# Substitutions in a minibinder against a bacterial protein tyrosine phosphatase

The starting design was a 77-residue minibinder that laid its first helix against a protein tyrosine phosphatase from Gammaproteobacteria. All structures and binding outcomes described here were predicted by computation, and none was measured in an assay.

Target sequence: MAPAIKVLFLCTHNACRSILAEAIGRDLLIKLEDVTSAKWQFASAGSAPAGVVHPQTLLQLAHRGYSTEGLSSKNWDVMADFTPDLVITVCDSAAGETCPLWLGHTLKLHWGLPDPTSTDPADMDAQFSSVIGTLEKRITALISLPLSAGIDAQKVSLQSIASQFPLT

Starting binder sequence: NLSRKEQIRILKKMIEIATIITAAYSWRLKELREKKAKNGGNPLPDGKEKEMVMLEAKVKMGEEVTLPLLKKLLANV

In silico complex, binder last:
Amino acid sequence: MAPAIKVLFLCTHNACRSILAEAIGRDLLIKLEDVTSAKWQFASAGSAPAGVVHPQTLLQLAHRGYSTEGLSSKNWDVMADFTPDLVITVCDSAAGETCPLWLGHTLKLHWGLPDPTSTDPADMDAQFSSVIGTLEKRITALISLPLSAGIDAQKVSLQSIASQFPLT
Amino acid sequence: NLSRKEQIRILKKMIEIATIITAAYSWRLKELREKKAKNGGNPLPDGKEKEMVMLEAKVKMGEEVTLPLLKKLLANV
């Protein structure tokens, strides 16, 4: 079997943004099979996991037709055997955290996003829509990159995705 | 007389709903446990100790009974 490019989404609590990214990524691999450049595998974790996925995360995913199967809040240490090729931090607090040594050599990107679960209830649906829409654009760009020459050949393109698709 | 396709769709939706409901109970239980820990482990007021007992039962029901049953039904369609 051909090896997959493994992506680990990180956020401090692994209860919302990193869970959204994992779920969206899995769905887009199915929907965009024709333009996907490689085999991909997505996972998520946190440095201080909540231990439970936020119910609004699950509700908002389900409302938009995303699968909620296999999603969990977990410490990044249980992901040591995942051996990611790419690490993407999705919250600003995770960007400032000291990563474990087993991640020290992995290419890291920062896709900082606001926490929609911390938003006032009246604005929560709009904030989820903004965050989800941004993740959809960034992940589509990610899985469409021509990676036949390796991930290093596309490092500049990878590092520019967040600025190409800012939060809207 | 539902078709196999419709049975699968309905069971997947039921699993989705049960997952969300169980997560809501689990998240509330987590919040109460954190409040109790910050209060030095002292009993919480205003019926919150009784609420925690109820939430523990609801989470256990979702995780150990409801979701496994629905998943078993889905696998056998």

Along that helix, binder Glu16 rested against target Ala62, binder Ile20 against target Leu58 and Leu59, and binder Ala23 and Ala24 against target Pro55. These target residues were all helical. Further on, the binder faced loops: its Ser26 met target Val52, its Lys30 met target Ala50, and its Trp27 lay against target Ala15, Ala50, Val52, Val53 and His54, as well as Pro55.

Each variant was made from the running best, initially the starting design, and compared with it.

## E16K

Following E16K, the complex showed greatly impaired predicted binding. Binder Glu16 had rested against target Ala62, but with lysine there the binder could not be placed reliably. A longer, positively charged side chain may have suited this spot poorly, although a contact with alanine does not explain a charge preference.

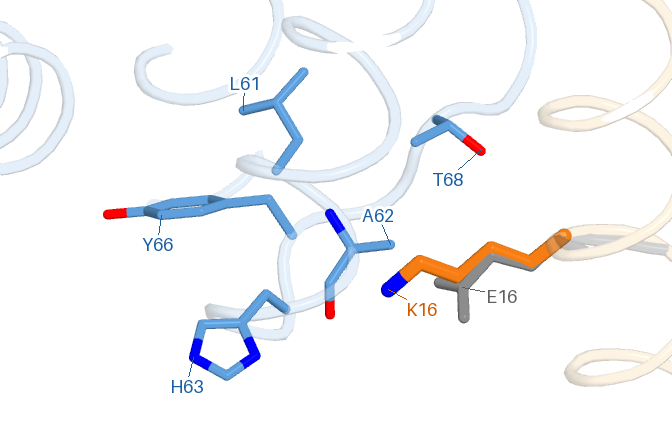
E16K laid onto the earlier pose, with the old side chain in gray, the new one in orange, and target Leu61, Ala62, His63, Tyr66 and Thr68 in blue. In every panel, a dashed line is a polar contact in that particular model; the text follows the consensus of the predictions, so the two can differ.

## W27N

Consider W27N, which hurt predicted binding. The binder's tryptophan had spread across the target loops and Pro55, whereas the asparagine variant had no dependable bound arrangement. A small polar amide probably could not cover the largely nonpolar surface under the indole ring.

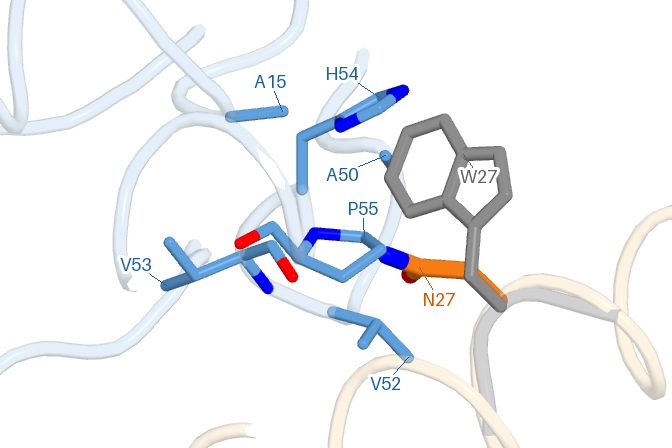
W27N laid onto the earlier pose, beside target Ala15, Ala50 and Val52 through Pro55.

## I20F

If tested, I20F was expected to come out level with the running best. Binder Ile20 had touched target Leu58 and Leu59, while phenylalanine kept Leu59 and exchanged Leu58 for Pro55. One nonpolar contact apparently stood in for another, and isoleucine was retained.

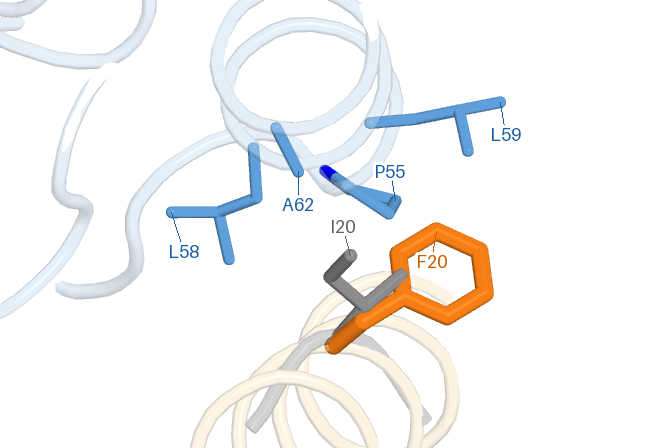
I20F with target Pro55, Leu58, Leu59 and Ala62.

## I20D

Following I20D, modelled binding was essentially unchanged. The binder's aspartate lost the contacts with target Leu58 and Leu59 and formed no lasting replacement, so the contacts do not explain the tie. The binder also sat differently, a reminder that similar outcomes can hide different structures. The substitution was not kept.

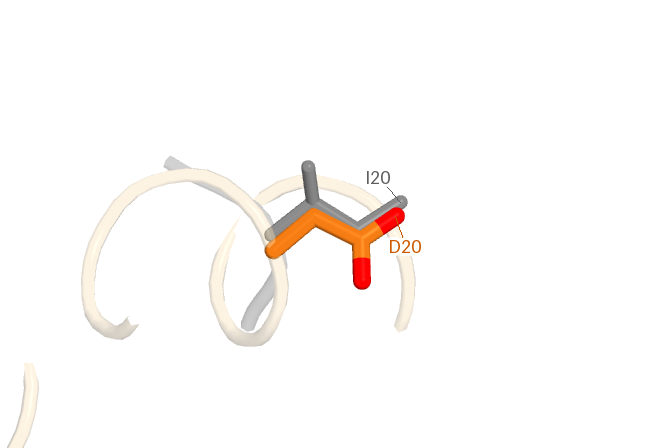
I20D, with the earlier binder laid onto the new pose.

## W27F

Next came W27F, which badly hurt predicted binding. Binder Trp27 had reached from target Ala15 and Ala50 to Pro55, but phenylalanine left the binder's placement uncertain. An aromatic ring alone thus seemed insufficient, and the size or shape of the indole probably mattered.

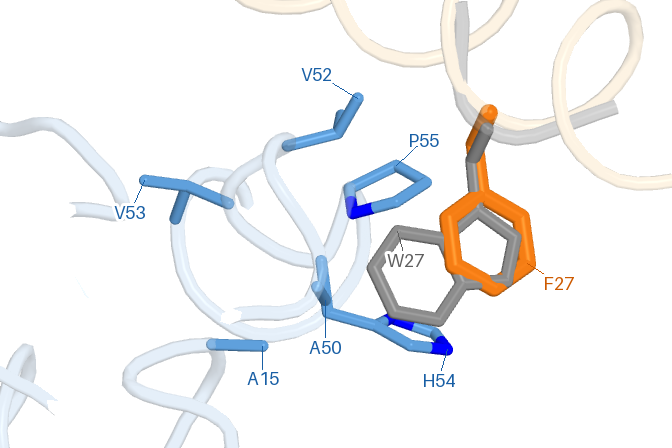
W27F with target Ala15, Ala50 and Val52 through Pro55.

## K30Y

K30Y was predicted to finish far ahead of the running best. Binder Tyr30 lay against target Ala50, as lysine had, while binder Trp27 lost its contact with target Val53. The contacts alone therefore do not explain the gain. Tyrosine's flat, uncharged ring may have covered the alanine better than a flexible, charged chain did. K30Y was carried forward.

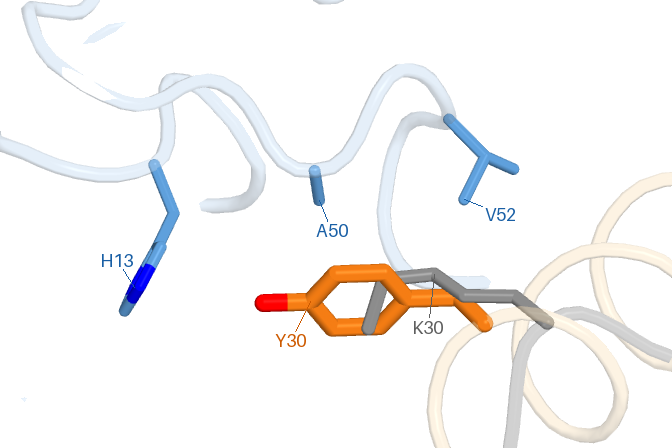
K30Y with target His13, Ala50 and Val52.

## A23L

With A23L, the complex showed much weaker computed binding than the running best. The binder's leucine kept alanine's contact with target Pro55 and also reached Leu58, but binder Glu16 parted from target Ala62. The extra bulk may have wedged the helix away, so that a contact gained locally cost the fit elsewhere.

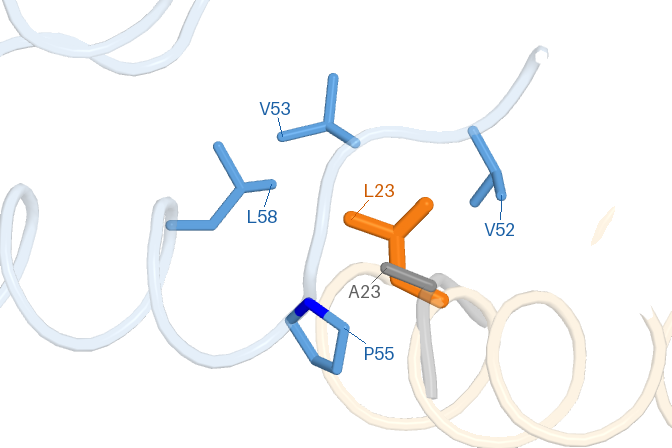
A23L with target Val52, Val53, Pro55 and Leu58.

## S26G

Take S26G, which helped predicted binding. Binder Ser26 had sat against target Val52, and glycine only grazed it. Glycine usually costs a helix some stability, but removing a polar hydroxyl beside valine may have eased the fit, a possibility the contacts could not confirm. S26G joined K30Y in the running best.

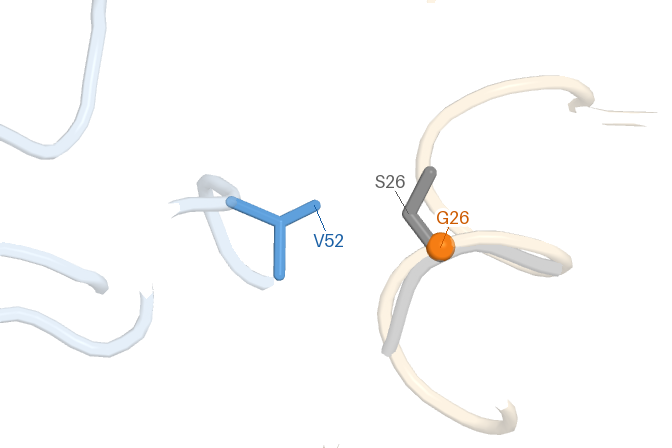
S26G with target Val52.

## A24G

In a test, A24G was expected to match the running best. Binder Ala24 had leaned on target Pro55, whereas glycine scarcely reached it. The methyl group seemed to contribute little, but its removal brought no advantage, so alanine stayed.

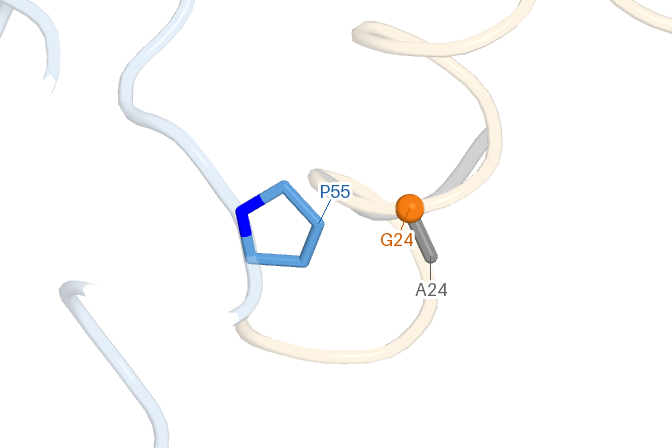
A24G with target Pro55.

## E16Q

After E16Q, predicted binding remained about the same, and glutamate was retained. Binder Gln16 rested on target Ala62 just as Glu16 had. Glutamine is similar in shape but neutral, so the negative charge appeared dispensable. The earlier setback with lysine more likely came from its positive charge or its shape.

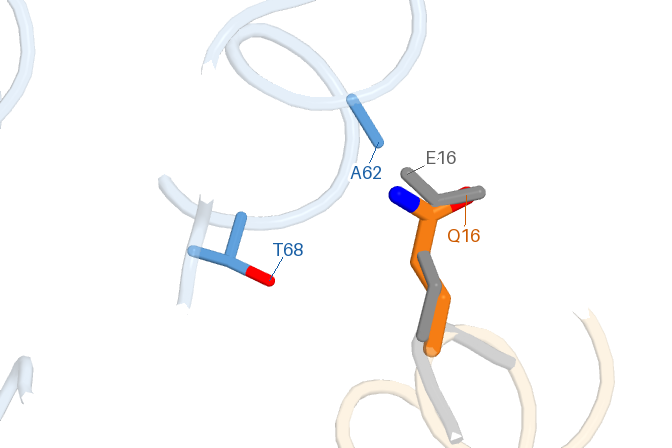
E16Q with target Ala62 and Thr68.

## W27S

Now consider W27S, which severely weakened modelled binding. In the running best, binder Trp27 covered target Ala15, Ala50, Val52, His54 and Pro55. With serine, no trustworthy pose emerged. Together with the asparagine and phenylalanine variants, this suggested that the patch needed tryptophan's broad surface.

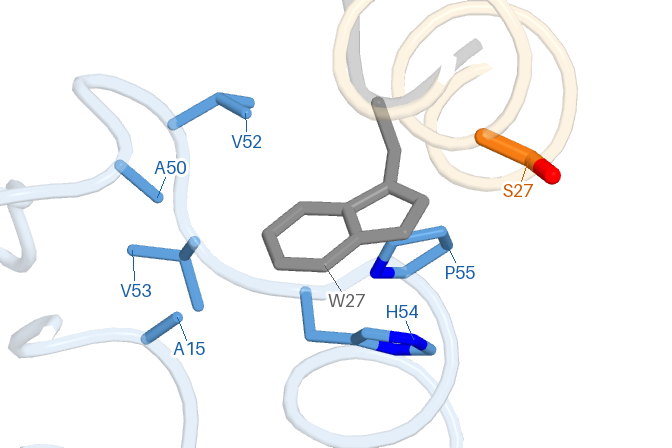
W27S with target Ala15, Ala50 and Val52 through Pro55.

## Y30D

Y30D was expected to fall far behind the running best. Binder Tyr30 had lain against target Ala50, and the aspartate variant could not be positioned with confidence. A short, charged side chain offers little nonpolar surface and is costly to bury. That may be why aspartate, like lysine, fared worse here than tyrosine.

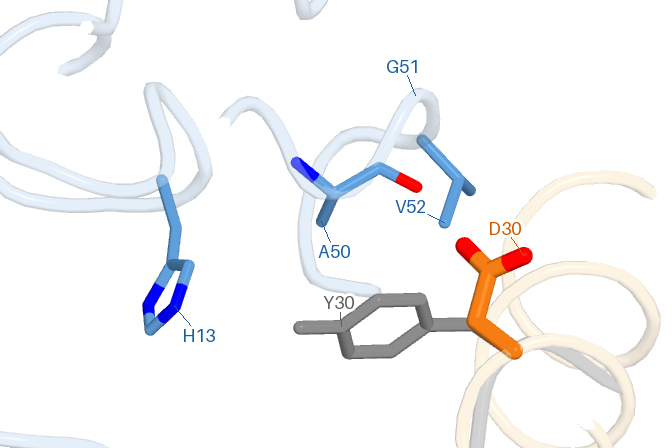
Y30D laid onto the earlier pose, beside target His13, Ala50, Gly51 and Val52.

## A24Y

Following A24Y, the complex showed little change in computed binding. The binder's tyrosine preserved alanine's contact with target Pro55 and added a hydrogen bond to target Gln56. Such a bond can yield little when it merely replaces bonds to water, which may have happened here. Alanine was kept.

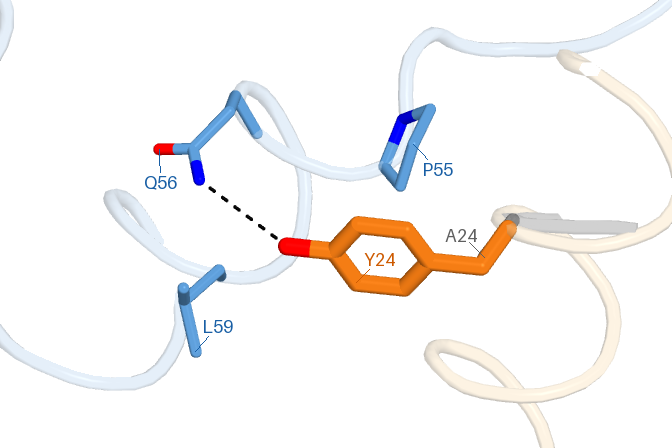
A24Y with target Pro55, Gln56 and Leu59.

## K38R

As for K38R, it made no appreciable difference to predicted binding. Binder position 38 lay further along the first helix, where neither lysine nor arginine touched the target consistently. An exchange of positive side chains away from the interface presumably had little to act on, and it was not adopted.

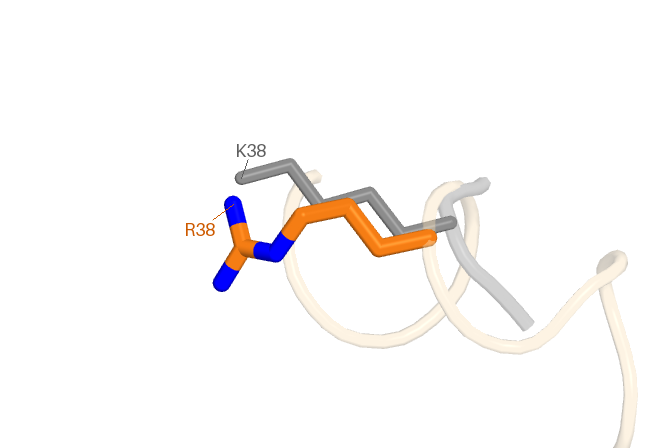
K38R, with no target residue near enough to be drawn.

## A23S

If tested, A23S was expected to tie with the running best. Binder Ser23 maintained alanine's contact with target Pro55 and formed a hydrogen bond to the backbone of target Val53. Serine was apparently small enough to fit where leucine had not, though its new bond may only have repaid the cost of shedding water. Alanine remained.

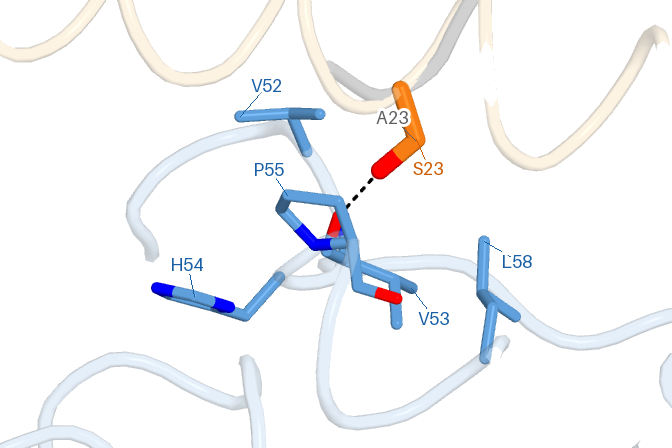
A23S with target Val52, Val53, His54, Pro55 and Leu58.

## K30Y with S26G, and what the predictions favored

The best design overall carried K30Y and S26G. Its predicted binding was far better than that of the starting design, and its interface was modelled with confidence.

Final binder sequence: NLSRKEQIRILKKMIEIATIITAAYGWRLYELREKKAKNGGNPLPDGKEKEMVMLEAKVKMGEEVTLPLLKKLLANV

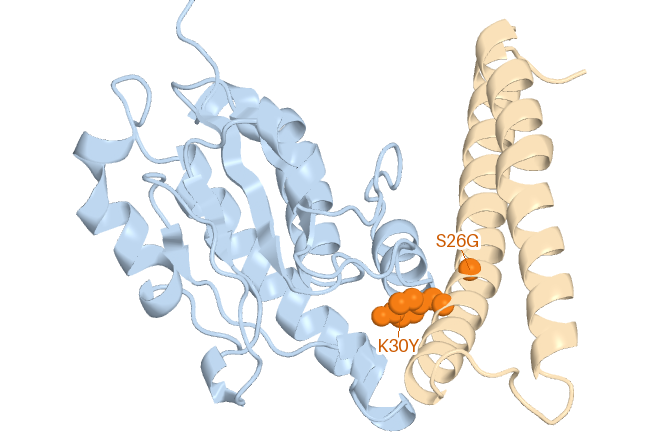
The whole final complex, with the target in pale blue, the binder in pale orange, and the substitutions S26G and K30Y as orange spheres.

The predictions favored a largely nonpolar helical face with large aromatic side chains toward the target loops. Binder position 27 called for tryptophan, spread over target Ala15, Ala50, Val52, His54 and Pro55, since every replacement tried there fared worse. Binder position 30 did best with tyrosine against target Ala50, and position 26 did better with glycine than serine beside target Val52.

Toward the helical part of the site, binder position 23 favored a small side chain, alanine or serine, against target Pro55. Binder position 16 accepted glutamate or glutamine against target Ala62. Other binder positions were more forgiving: 24 took glycine, alanine or tyrosine, and 20 took isoleucine or phenylalanine against target Leu59, or even aspartate in a different pose. Added hydrogen bonds brought no predicted gain.

On the binder, the predictions argued against shrinking Trp27, against lysine or aspartate at position 30, against leucine's bulk at position 23, and against lysine at position 16.